A minibinder for a DUF3489 domain-containing protein

The surface this binder covers is mostly helical, with a few strand and loop residues alongside, and it mixes arginines and lysines with glycines, alanines and some larger side chains. It belongs to a DUF3489 domain-containing protein from Alphaproteobacteria.

Target sequence: MTNKTTNPPTKLDTLEKLLKRKNGASIAEMMKATGWQQHSVRGAVAGALKKRGYAITSDNTDGVRRYRIEASQ

The binder has 87 residues and meets the target mainly through its first helix and fourth strand.

Starting binder: GPTFFLRYPSGEDLEDVLDKAYALVWKRFAPEVEARLKAGEKAVLRVVTVIARSENGKVLTFVISVRAYLDENGEIMFDLYPYVREN

Computed backbone of the complex, before any changes:
């Protein structure tokens, strides 16, 4: 509801959507979705998305690290 | 630059510990960076050392270059460039 209906989603909005998926997203997936280089994606996960109030966790499964926003439970 | 310390559980991989280091860097510098960028600076540069110690005494040293800026949408962003050593 805070986003304007006439504006496209920001790249942080895009990452938020990816990270809210059950399986989250890898760094590579986040880079592809935003067009950002890795250093910018990592900065968004470390700070900008957390500034929005999200708790972000990760795990390494079968050699692929995936990040996700914890459900607000 | 400043040096910060964190502890991490034994058995965490390098990427887990690096993510903790990044979160610490954001926490320490975000308010200053936000104020300076909103006041009109084009970028804020910092170099930070984070010394991470595991529960069993293993030490990782990260030297992290930070470039903070406003992106094309006006969002505050950190670009994070790590160098890592085991000691």
């Amino acid at each position: 509801m805070t986003n304007k209906t006439t504006n496209p989603p920001t790249k942080l909005d895009t990452l938020e959507k990816l990270l809210k998926r059950k399986n989250g997203a890898s760094i590579a997936e986040m880079m592809k979705a935003t067009g950002w280089q890795q250093h910018s994606v990592r900065g968004a996960v470390a700070g900008a998305l957390k500034k929005r109030g999200y708790a972000i966790t990760s795990d390494n499964t079968d050699g692929v690290r995936r990040y996700r926003i914890e459900a607000s439970q | 630059g400043p040096t910060f310390f964190l502890r991490y559980p034994s058995g965490e991989d390098l990427e887990d510990v690096l993510d903790k280091a990044y979160a610490l860097v954001w926490k320490r510098f975000a308010p200053e960076v936000e104020a300076r960028l909103k006041a009109g600076e084009k970028a804020v540069l910092r170099v930070v050392t984070v010394i991470a110690r595991s529960e069993n005494g293993k030490v990782l040293t990260f030297v992290i270059s930070v470039r903070a800026y406003l992106d094309e949408n006006g969002e505050i962003m950190f670009d994070l460039y790590p160098y890592v050593r085991e000691n």

The structures and outcomes here are all computational predictions, not experimental measurements. Each trial mutates the running best, initially this starting binder, and is compared with it.

What does D71N do in the binder's third strand? It ranks better and becomes the running best. The aspartate has no steady target contact, while the asparagine grazes target L12, and binder M77 gains packing against target A48. The benefit may be indirect.

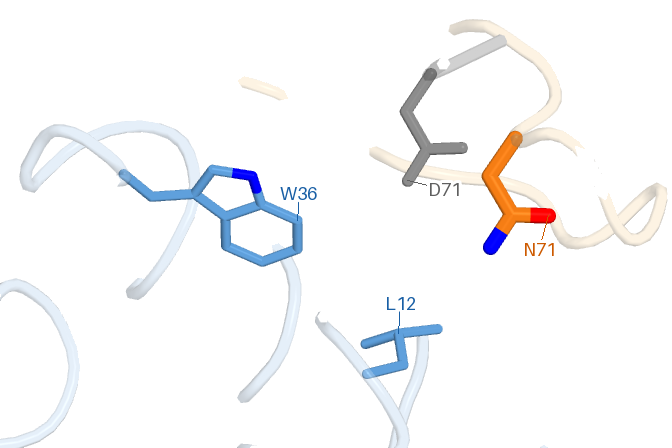
D71N, with the old side chain in gray, the new one in orange, and target L12 and W36 in blue. The close-ups each come from a single predicted structure, whose polar contacts are dashed; a bond that most other predictions lack is treated as absent in the text.

How does W26F fare in the first helix? The calculation disfavors it. Tryptophan lies against target G47, A48 and K51, whereas phenylalanine reaches only A46 and G47. The smaller ring seems to cover this patch less well.

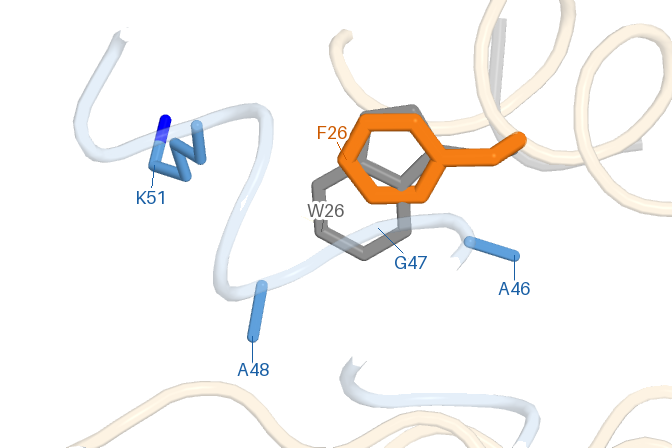
W26F beside target A46, G47, A48 and K51.

What about W26N at the same position? The predicted loss is large. Asparagine touches target A46 and G47, as phenylalanine does, and likewise misses A48 and K51. Its steeper cost suggests that a broad aromatic face matters here.

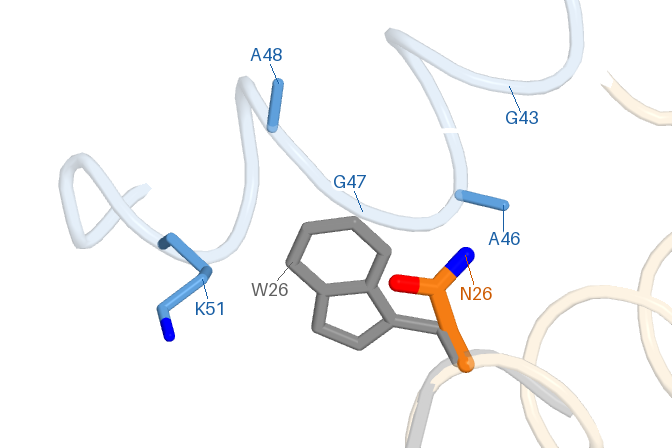
W26N with target G43, A46, G47, A48 and K51.

What happens when D13Q, in a loop, is paired with Y81L, in the fourth strand? The modelled interaction gets weaker. Glutamine gives up the aspartate's salt bridge to target R65 and hydrogen bond to N60. Leucine still rests on target H39 but lacks the tyrosine's hydrogen bond. Either mutation could be responsible.

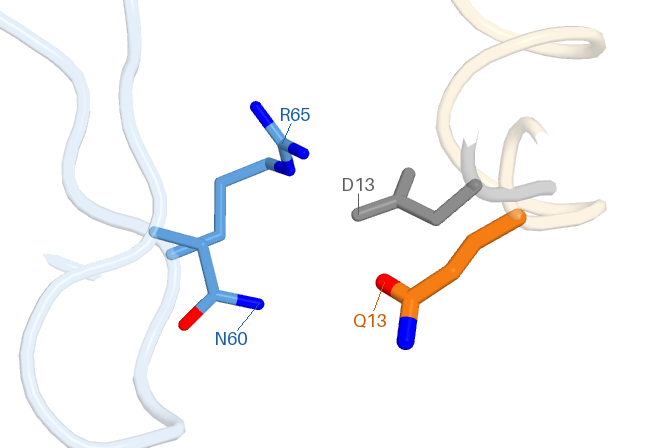
D13Q near target N60 and R65.

How does the first helix take D19Y? The ranking is essentially unchanged, and the running best stays. Aspartate forms a salt bridge with target R42 and a hydrogen bond with Y67. Tyrosine instead bonds to the backbone of target V45 and packs against V45, A46 and Y67, apparently an even trade.

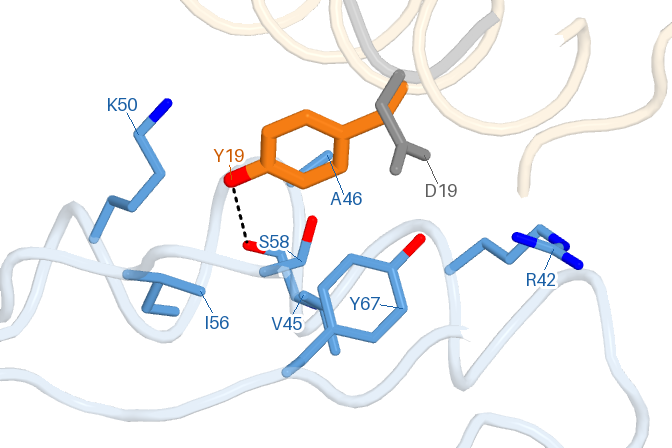
D19Y among target residues including R42, V45, A46 and Y67.

What follows from E75R, a charge reversal in the fourth strand? It is predicted to destabilize the complex greatly. The salt bridge to target R52 disappears, and arginine only brushes target L12 and K51. A positive charge probably sits poorly beside these basic residues.

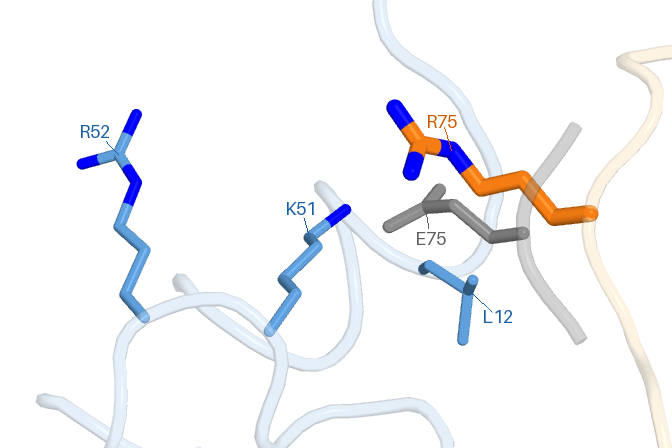
E75R facing target L12, K51 and R52.

How do Y22F in the first helix and M77Y in the fourth strand do together? They rank worse. Binder position 22 still leans on target R42, while position 77 keeps target L12 and W36 but loses A48. Flexible methionine may fit that spot better, though neither mutation is tested alone.

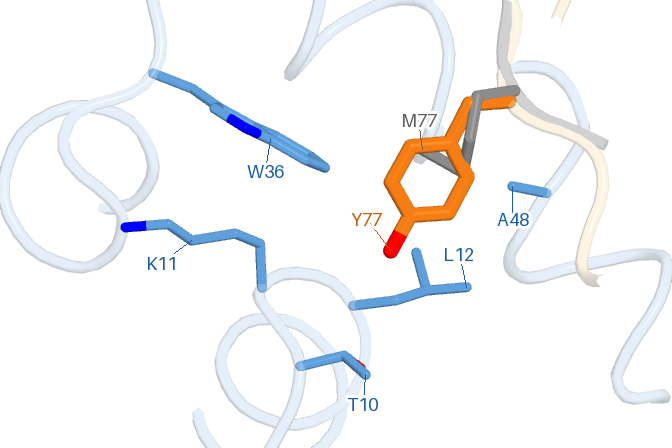
M77Y with target T10, K11, L12, W36 and A48.

Does I76Y, also in the fourth strand, make a difference? It brings a predicted loss. Isoleucine only skims target A48, and tyrosine finds no steady partner. Neighboring binder M77 loses its packing against target L12 and A48, which may outweigh the contacts gained elsewhere.

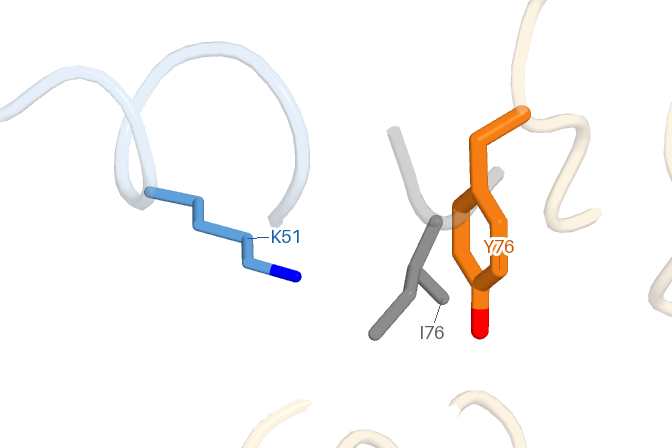
I76Y near target K51.

What comes of combining W26Y with E75N? The pair is strongly disfavored. Tyrosine retains only target G47 from the tryptophan's patch, and asparagine touches target L12 in place of the salt bridge to R52. Both echo earlier losses, but their shares cannot be separated.

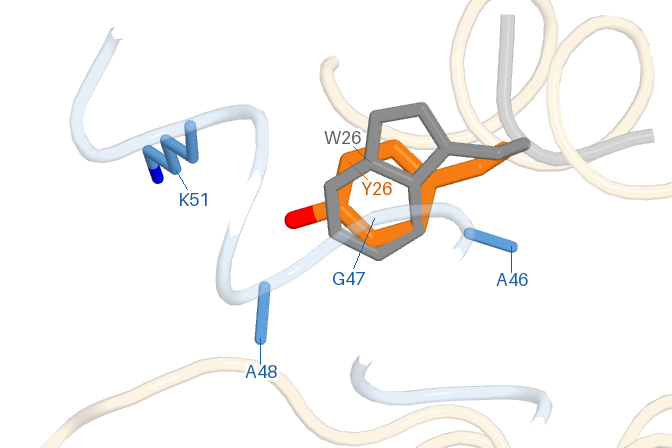
W26Y beside target A46, G47, A48 and K51.

And D19V together with D79H, in the fourth strand? This variant ranks far worse. In the running best, binder D19 engages target R42 and Y67, and binder D79 touches target H39 and hydrogen-bonds to S40. The variant cannot be placed reliably on the target, so its contacts are unknown.

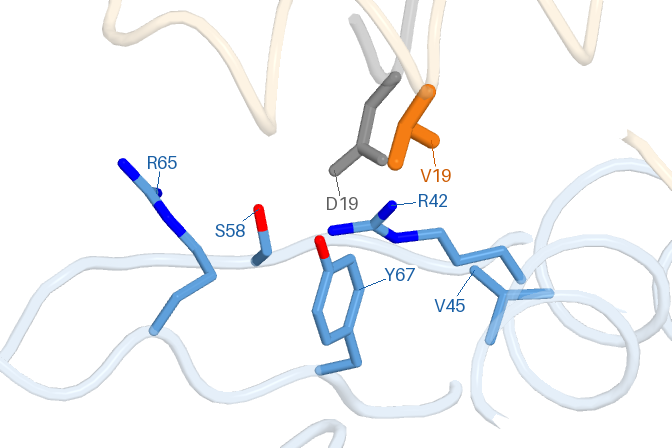
D19V with target R42, V45, S58, R65 and Y67.

What does E15W do near the start of the first helix? It weakens the modelled interaction. Tryptophan packs against target Q38 and R42, but that does not seem to repay the loss of the glutamate's salt bridge to R42.

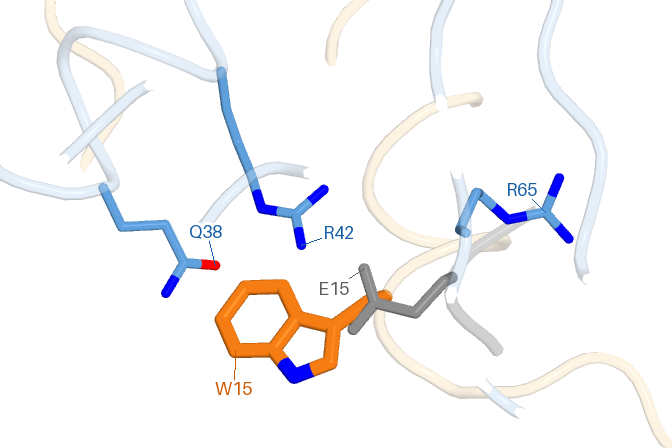
E15W near target Q38, R42 and R65.

How does Y22L compare? It gives a large predicted gain and becomes the running best. Leucine rests against target R42 as tyrosine does, while binder W26 adds target A46 and binder D13 loses its hydrogen bond to target N60. A smaller side chain may let the helix settle better, but the contacts do not explain so large an effect.

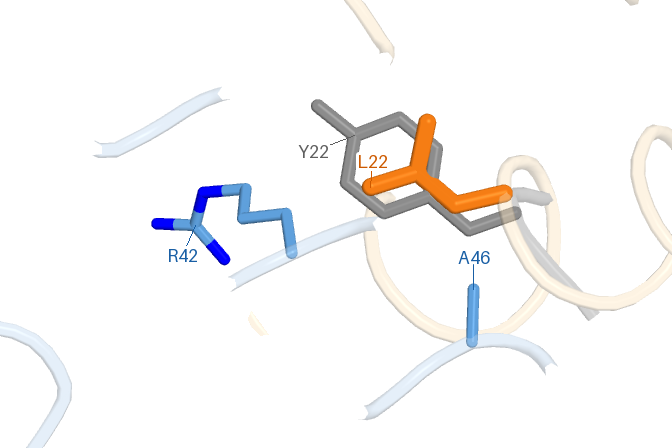
Y22L alongside target R42 and A46.

With that leucine in place, what does E15F do? The modelled interaction becomes much weaker. Phenylalanine keeps the packing against target R65 but forfeits the salt bridge to R42. Both aromatic replacements lose that bridge, which suggests the charge matters.

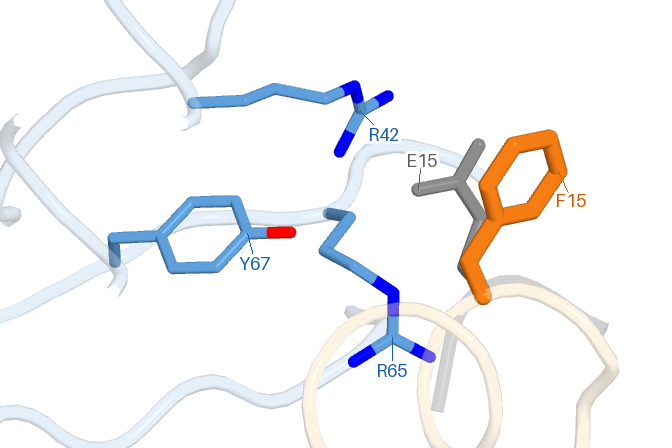
E15F with target R42, R65 and Y67.

What about D16A in the first helix plus F78M in the fourth strand? The calculation favors the pair, and both join the running best. Alanine gives up a salt bridge to target R65, but binder E15 forms one instead, and binder E15 and L18 gain packing against target R42. Binder position 78 makes only glancing contact either way. The rearrangement around the arginines may help, though neither mutation can take sole credit.

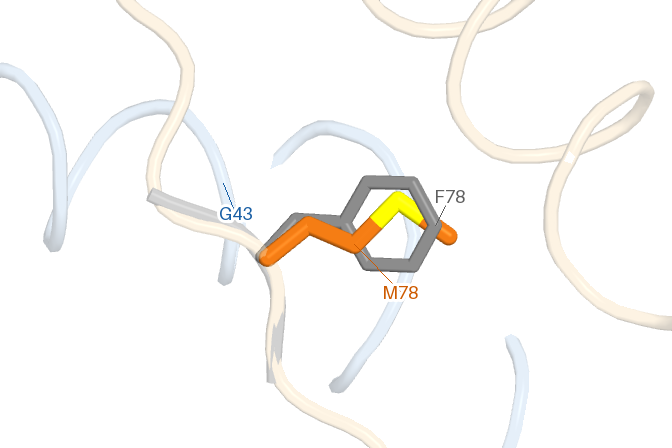
F78M near target G43.

How does the loop respond to D13T? The result is a large predicted loss. In the running best, the aspartate again bonds to target N60 and pairs with R65. The variant has no dependable bound structure, so the missing charge is only a plausible cause.

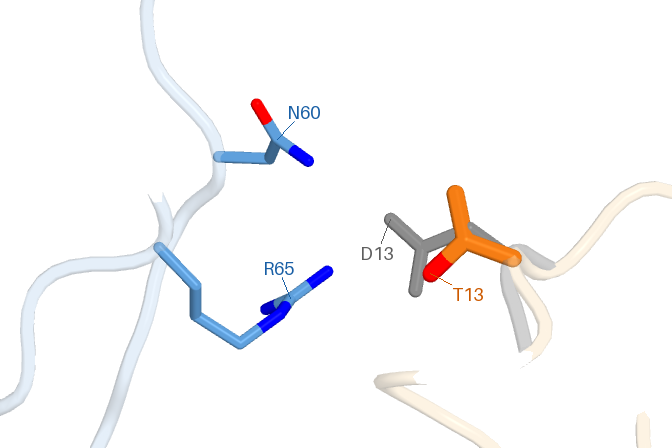
D13T laid onto the earlier design's pose, with target N60 and R65.

What is the effect of L80K in the fourth strand? It ranks far worse. Lysine still touches target G43 and even bonds to its backbone, but the backbone-to-backbone hydrogen bond with target H39 is gone. Binder W26 also loses its bond to target G43 and its packing against A46. The long, charged side chain appears to disturb a close fit.

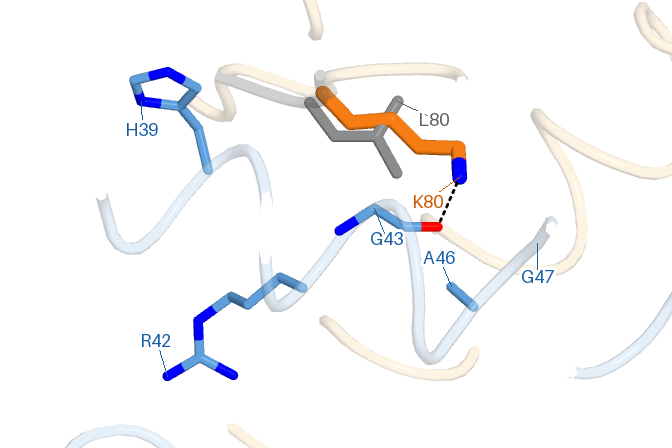
L80K among target H39, R42, G43, A46 and G47.

How do the helix neighbors L18F and D19H fare together? They are predicted to destabilize the complex severely. Both original residues contact target R42, and the aspartate also bonds to target Y67. The variant's placement is too uncertain to show what replaces those contacts, and either mutation could be at fault.

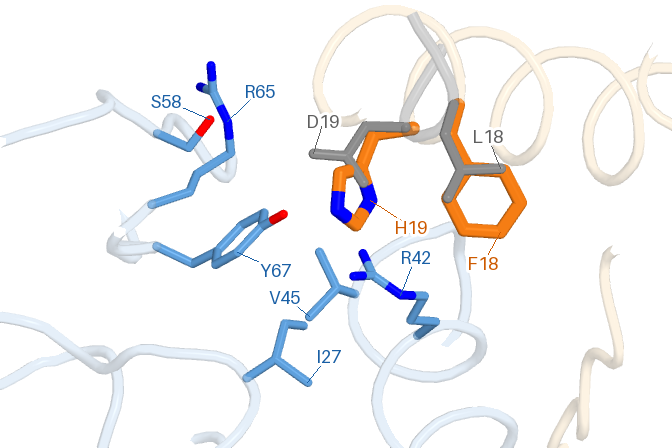
L18F and D19H laid onto the earlier design's pose, near target residues including R42, R65 and Y67.

Does N71S change anything in the third strand? It ranks about the same, so asparagine stays. Serine drops a faint contact with target T10, and binder E15 loses packing against target R42, with little apparent consequence.

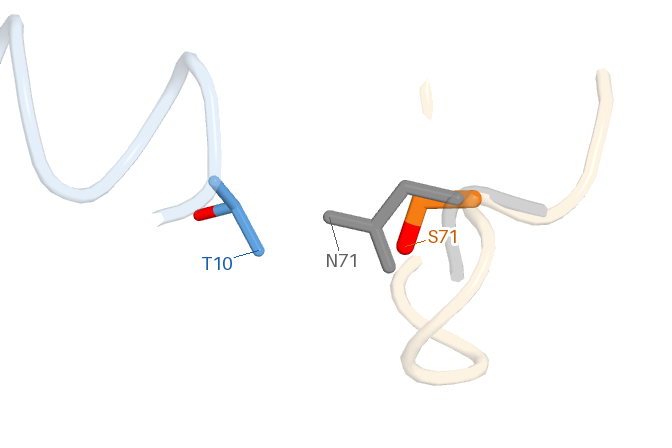
N71S near target T10.

The best design overall carries D16A, Y22L, D71N and F78M. It ranks far better than the start, and its interface is predicted with confidence.

Final binder: GPTFFLRYPSGEDLEAVLDKALALVWKRFAPEVEARLKAGEKAVLRVVTVIARSENGKVLTFVISVRAYLNENGEIMMDLYPYVREN

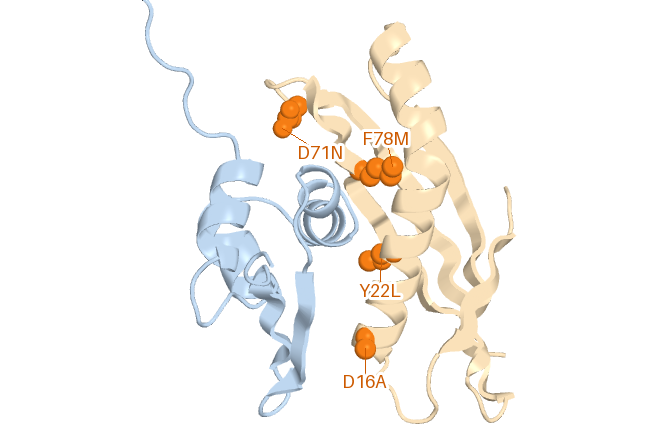
The final complex, with the target in pale blue, the binder in pale orange and side chains that differ from the start as orange spheres.

The predictions favor a binder that meets this target's positive charges with well-placed acids: binder D13 at target R65, E15 at R42 and R65, and E75 at R52. Binder D19 also pairs with target R42, although tyrosine does about as well there. Binder E34 pairs with target K51 but is untested, and the acid at binder position 16 can go, at least alongside F78M.

For packing, they favor tryptophan at binder position 26, spread over target A46 to A48 and K51, and leucine over tyrosine at binder position 22. In the fourth strand, binder L80 lies against target G43, while binder M77 covers target L12, W36 and A48. Binder D79 and Y81 add hydrogen bonds to target S40 and H39, though the evidence for positions 77, 79 and 81 comes only from paired mutations. At binder position 71, a small neutral polar residue is preferred to aspartate. The changes to avoid, by these predictions, are shrinking W26, removing the acids at 13, 15 or 75, and placing lysine at 80 or tyrosine at 76.